Scientist: The target is the putative pre-16S rRNA nuclease from Candidatus Aerophobetes.

Target sequence: MRVLSLDLGDKSIGLAVSDLSQTIAQGIGQMRWSNSTLNESIDQIRKLLSQHEVKKIVVGLPKNMKGEEGWQAKKVRSFVRDLSARINIPIILFDERLSTAAAERVLKEAKVSFSKRKKVRDKLAATVILQNYLDSQKYLKDNPLDSFL

Starting minibinder: DEEEELEEEEEELEAVIEILKAMIKIYKKIYKILLKKIKKIINENDPDDWSPEVVNRLAYLLGKAIDIEHLMKRRRRNIRIAQERIEEIRAAR

Folding the sequences together gives this model.
């Protein structure tokens, strides 16, 4: 059973899929999307669900650092509503603030230039979101450092 | 005896703080290694031509660096909580 993540942008959807043990996220590219091509985009997602034996979808939900949702979050919720009407598997909204902001901090501390950080964000967002989701599930089950003292 | 229990608690908290400090020191070393690897991969590969293998390795390293950052923040917070409790115990004695 694999997990698929979607990073919904203005004109594209970033894609990543987990391995069978749900430990490692792997980017699988992007697809184009718009309101006028919504049905084609959903059909492509259905094909990915079958090809990768996906049983759960995680969609990044953008919030500001105060936890508030703006117009972009409303677009995500609308897309998820339309997708869920045509898909039989669970769709989880995952707050991307911590994973996106944390990735940006790490890249800044590694002294990666702004232009390269932008390209990392553009190419890796779905993968980073999925990896942080998978880690959060495993962290809850296996955290030996919390047991000492 | 309540006074003896407070003294024992203070000693236990001091030991916990030292262990947490040692763990943070190790995490900092791992974190610096992860940052160096991330920068090396990004510098050695043209962003316009990243292969799936490069993308996946970067995502993995970023995920691990984020995990280490979270663990360090948690340990620093736990140190502050333990220090505040020690101050309470010392004020009561």

All structures and binding effects here are computed, not measured.

Briefly, what do the binder mutations Glu9Arg and Glu69Arg do to binding?

Colleague: They improve predicted binding, so this variant becomes the template for further mutations. Binder Glu69 pairs with target Arg105 but sits near negatively charged Glu109. Arg69 instead bridges to Glu109 and rests against Arg105 despite their shared charge. Binder position 9, previously without a steady contact, hydrogen-bonds to the backbone of target Phe148. Either mutation could be responsible.

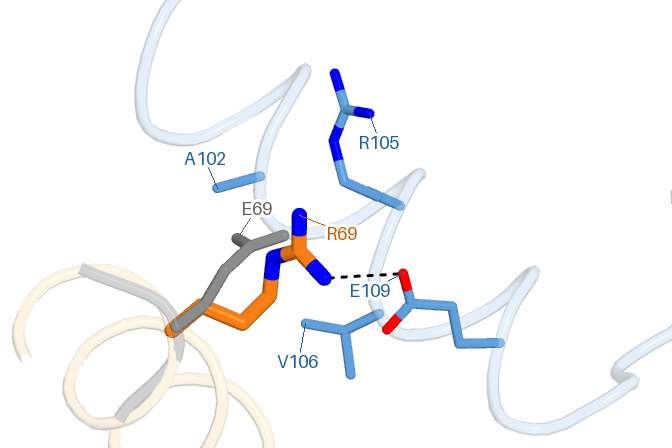
Glu69Arg beside target Arg105 and Glu109, with the old side chain gray, the new one orange and target residues blue. Dashes in these pictures mark polar contacts in a single prediction; the text follows the consensus of the predictions, so the two can differ.

Scientist: Should I worry about Val55Ile with Leu62Val?

Colleague: No, they should enhance binding, and both join the template. Binder position 62 shifts from target Val106 and Leu107 to Ala103. Val55 packs against target Leu124, whereas Ile55 only grazes it and Lys123. Redistributing hydrophobic bulk may seat the binder's second helix better.

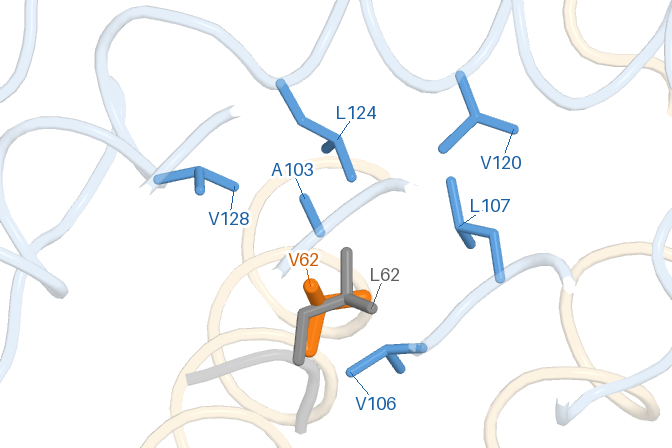
Leu62Val among target Ala103, Val106 and Leu107.

Scientist: Is the binder improved by Leu20Val with Ala65Arg?

Colleague: It appears not; predicted binding is far worse, so the template stays. Binder Leu20 rests on target Leu145, and binder Ala65 on target Val106. The variant has no reliable pose, so I can only infer that valine loses reach or arginine crowds a hydrophobic spot.

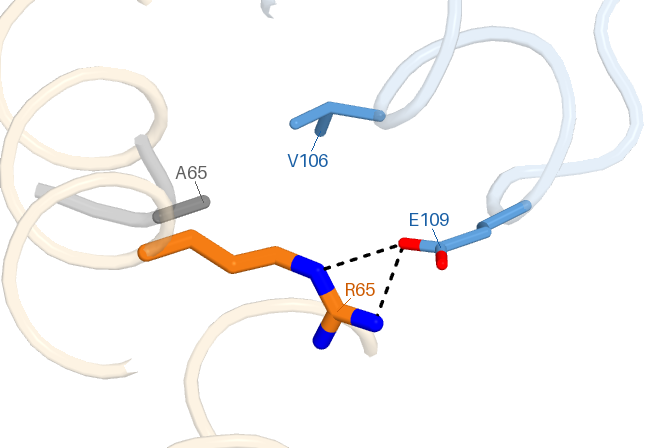
Ala65Arg near target Val106 and Glu109.

Scientist: Suppose we introduce Asn43Asp. What happens?

Colleague: Probably little, and the template is unchanged. Both side chains, on the binder's first helix, only brush target Lys116, perhaps too loosely for a negative charge to matter.

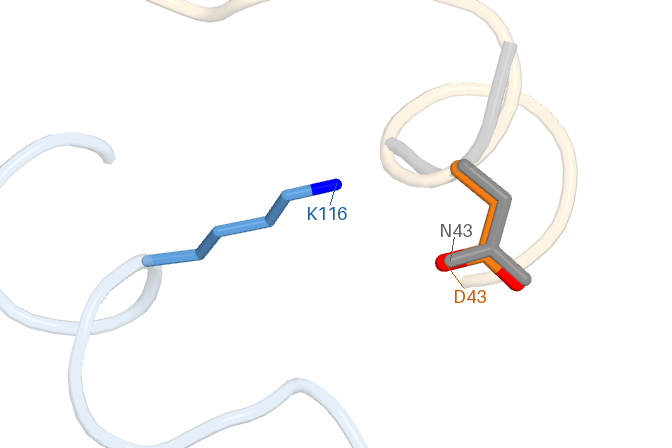
Asn43Asp beside target Lys116.

Scientist: Would Arg9Glu, Tyr60Ser and Arg74Trp make the binder better?

Colleague: Probably not; it looks far worse, and none is kept. In the template, Arg9 bonds to target Phe148's backbone, Tyr60 lies against target Ile24, and Arg74 forms salt bridges with target Asp142 and Asp146. The mutations could remove all of these, but the variant cannot be placed with confidence, and no single culprit is identifiable.

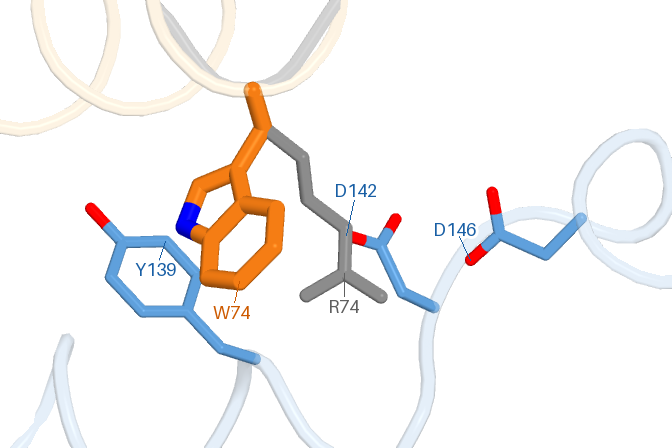
Arg74Trp laid onto the template's pose, near target Tyr139, Asp142 and Asp146.

Scientist: In your opinion, does the Asp67Leu variant bind more poorly or more strongly than the template?

Colleague: More strongly, by prediction, and it becomes the template. Binder Asp67 puts a negative charge beside target Asp135. Leucine still touches that residue and also reaches target Tyr139 and Leu140, likely replacing repulsion with hydrophobic packing. Binder His70 and Arg74 now engage Leu140 too, although Arg74 loses its bridge to target Asp146.

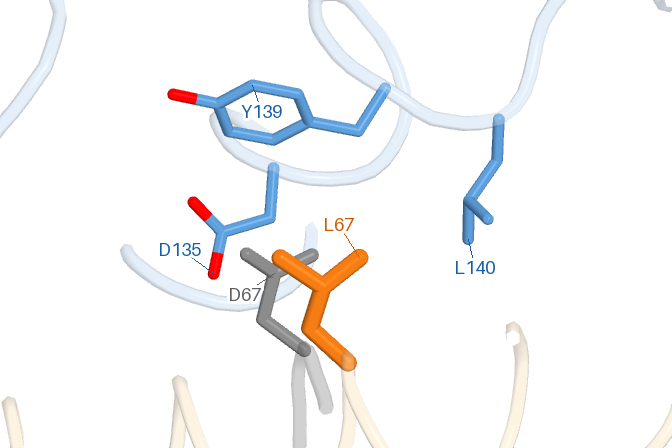
Asp67Leu beside target Asp135, Tyr139 and Leu140.

Scientist: Briefly, Lys28Gln with Trp50Phe?

Colleague: Predicted binding improves, and both carry forward. Binder position 28 has no steady target contact either way. In the binder's loop, phenylalanine meets target Val120 and Lys123 just as tryptophan does, while binder Pro47 gains packing against target Lys116 and Val120. The smaller ring may let the loop settle, though its effect is not isolated.

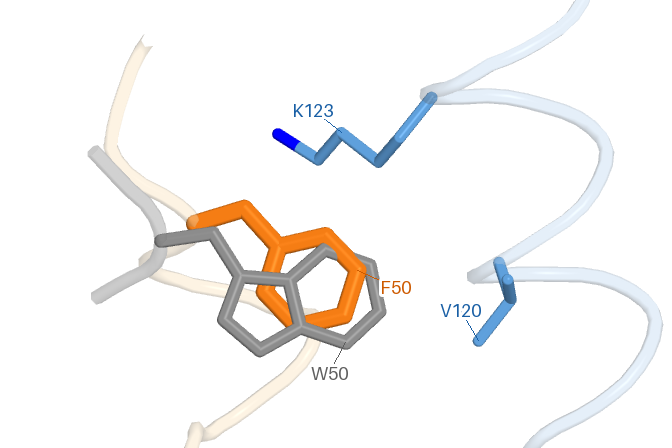
Trp50Phe against target Val120 and Lys123.

Scientist: Should I worry about Glu12Gln with Ile38Thr?

Colleague: No, they seem to leave modelled binding alone, and the template stays. Binder position 12 skims target Phe148 with either side chain. Ile38 lightly touches target Val106, Leu107 and Ala110, and threonine only Leu107. Such glancing contacts probably contribute little.

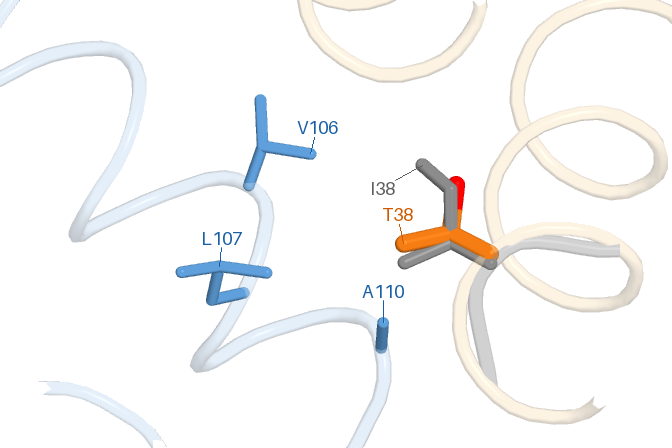
Ile38Thr near target Val106, Leu107 and Ala110.

Scientist: Is the binder improved by Ile42Val?

Colleague: It appears not; predicted binding is about the same, so it is not adopted here. Valine retains isoleucine's packing against target Val112 and Val120, suggesting the extra carbon is dispensable. A new hydrogen bond from its backbone to target Lys116 brings no evident benefit.

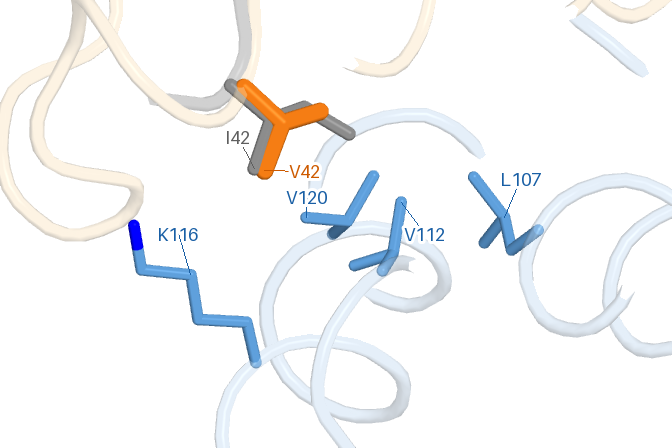
Ile42Val among target Val112, Lys116 and Val120.

Scientist: Suppose Leu35Gln and Ala59His go in together. What happens to binding?

Colleague: It is expected to weaken greatly, so neither is kept. Binder Leu35 lies across target Val106, Glu109 and Ala110, while binder Ala59 sits against target Thr127. No dependable pose emerges for the variant. Glutamine may be too polar for its patch, or histidine too large for its space.

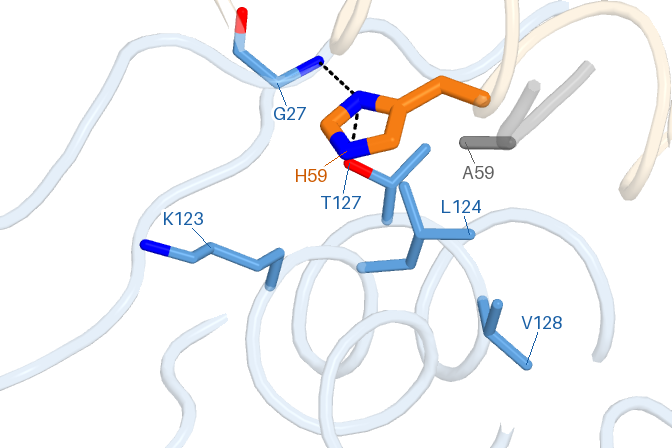
Ala59His near target Leu124, Thr127 and Val128.

Scientist: Would Arg74Gln make the binder better?

Colleague: Probably not; it looks unchanged, and the template keeps arginine. Arg74 hydrogen-bonds to the backbones of target Leu140 and Lys141, whereas glutamine merely grazes target Leu140 and Asn143. Those bonds seem dispensable, or new packing between binder Arg85 and target Leu149 compensates.

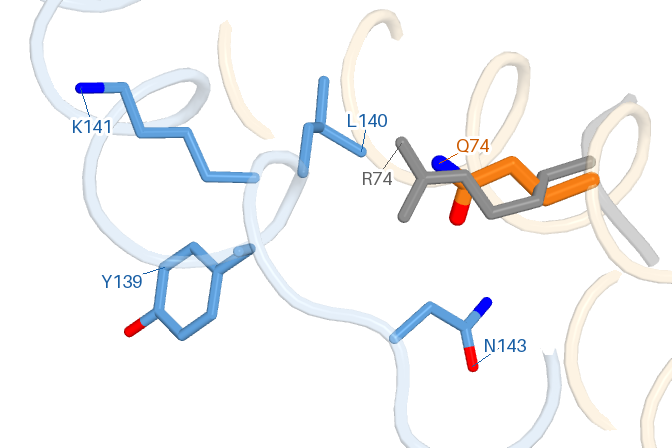
Arg74Gln beside target Leu140, Lys141 and Asn143.

Scientist: What is your opinion of Phe50Tyr with Leu67Asn, compared with the template?

Colleague: That variant is predicted to bind far more poorly and is set aside. Binder position 67 keeps its contact with target Asp135 but loses Tyr139 and Leu140, and position 50 keeps target Val120 but loses Lys123. Asparagine, like the earlier aspartate, misses the hydrophobic patch, which fits a preference for leucine, though tyrosine may share the blame.

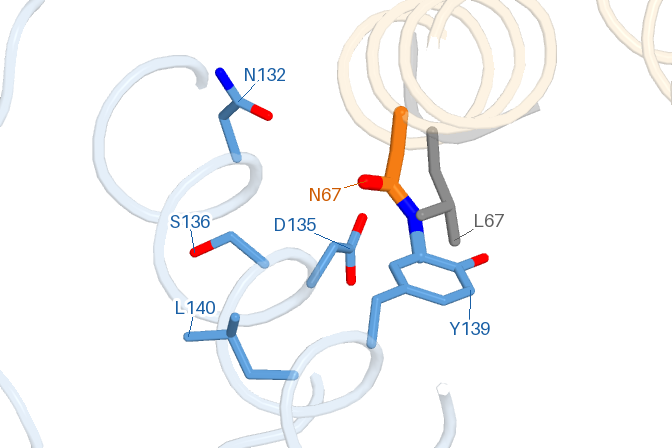
Leu67Asn beside target Asp135, Tyr139 and Leu140.

Scientist: Briefly, Asn78Ile and binding?

Colleague: It impairs predicted binding, so the template stands. Isoleucine preserves the packing against target Leu145 and Leu149 but cannot make asparagine's hydrogen bond to target Asp146. Binder Arg9 and Arg74 also lose bonds to the target's backbone. Other variants drop the Asp146 bond harmlessly, so the trouble may be a branched, nonpolar group among polar neighbours.

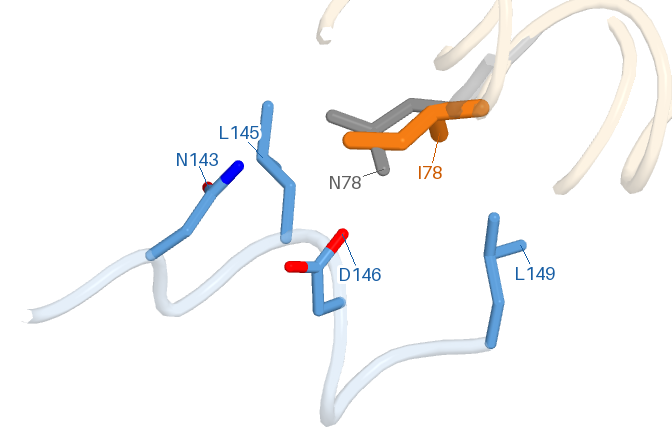
Asn78Ile among target Leu145, Asp146 and Leu149.

Scientist: Should I worry about Leu13Thr, Ile66Val and Arg77Tyr?

Colleague: Yes, binding is predicted to worsen, and none carries forward. Binder positions 13 and 77 lose faint contacts with target Leu149 and Asp146, respectively. Val66 retains isoleucine's contacts with target Ala102 and Ala103 and adds Asn132. Binder Arg9, Pro47 and Arg74 lose interactions too, but the contacts do not single out a cause.

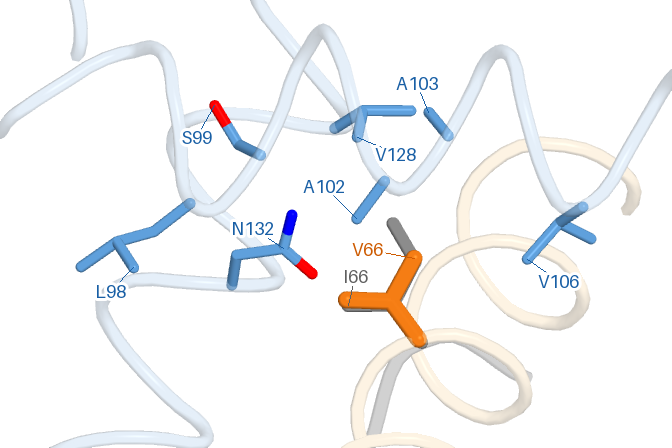
Ile66Val near target Ala102, Ala103 and Asn132.

Scientist: Is the binder improved by Ile42Val, Asn43Asp and Asn78Asp together?

Colleague: It appears so; predicted binding strengthens, and all three are kept. Val42 and Asp43 make the same contacts as when tried separately. Binder Asp78 still packs against target Leu145 and Leu149, but hydrogen-bonds to target Asn143 instead of Asp146, whose like charge remains close. Binder Arg75 also gains a bond to Asn143. The first two mutations are neutral singly, which points toward Asp78, though the combination may matter.

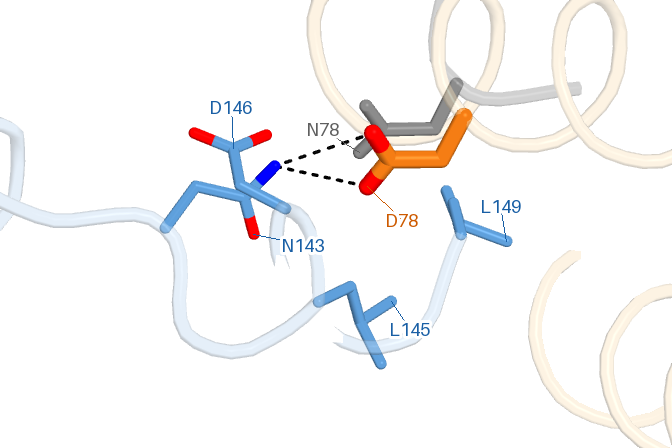
Asn78Asp among target Asn143, Leu145, Asp146 and Leu149.

Scientist: Which design is best overall?

Colleague: That last variant, which has a confidently modelled interface and is predicted to bind far better than the start. It carries Glu9Arg, Lys28Gln, Ile42Val, Asn43Asp, Trp50Phe, Val55Ile, Leu62Val, Asp67Leu, Glu69Arg and Asn78Asp.

Final sequence: DEEEELEEREEELEAVIEILKAMIKIYQKIYKILLKKIKKIVDENDPDDFSPEVINRLAYLVGKAILIRHLMKRRRRDIRIAQERIEEIRAAR

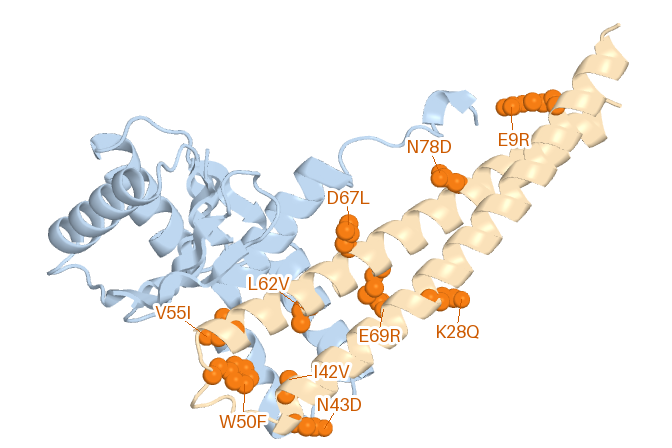
The final complex, with the target pale blue, the binder pale orange and side chains that differ from the start as orange spheres.

Scientist: What does this target want from a binder?

Colleague: The predictions favor a hydrophobic face on the binder's second helix. The clearest case is Leu67, against target Tyr139 and Leu140. Paired mutations support binder Ile55 against target Leu124, binder Val62 against target Ala103 and Val128, and small side chains at binder positions 59 and 65. Binder Leu35, a branched hydrophobic residue at 42 and Phe50 extend the packing across target Ala110, Val112 and Val120.

Around that core, they favor polar partners: binder Arg69 for target Glu109, binder Arg9 for target Phe148's backbone, and a small hydrogen-bonding residue at binder position 78 near target Asn143. Binder positions 12, 38, 43 and 74 tolerate some change.

They disfavor aspartate at binder position 67 and isoleucine at 78. With less certainty, because these come in combinations, they also argue against asparagine at 67, glutamine at 35, and bulky replacements for the alanines at 59 and 65.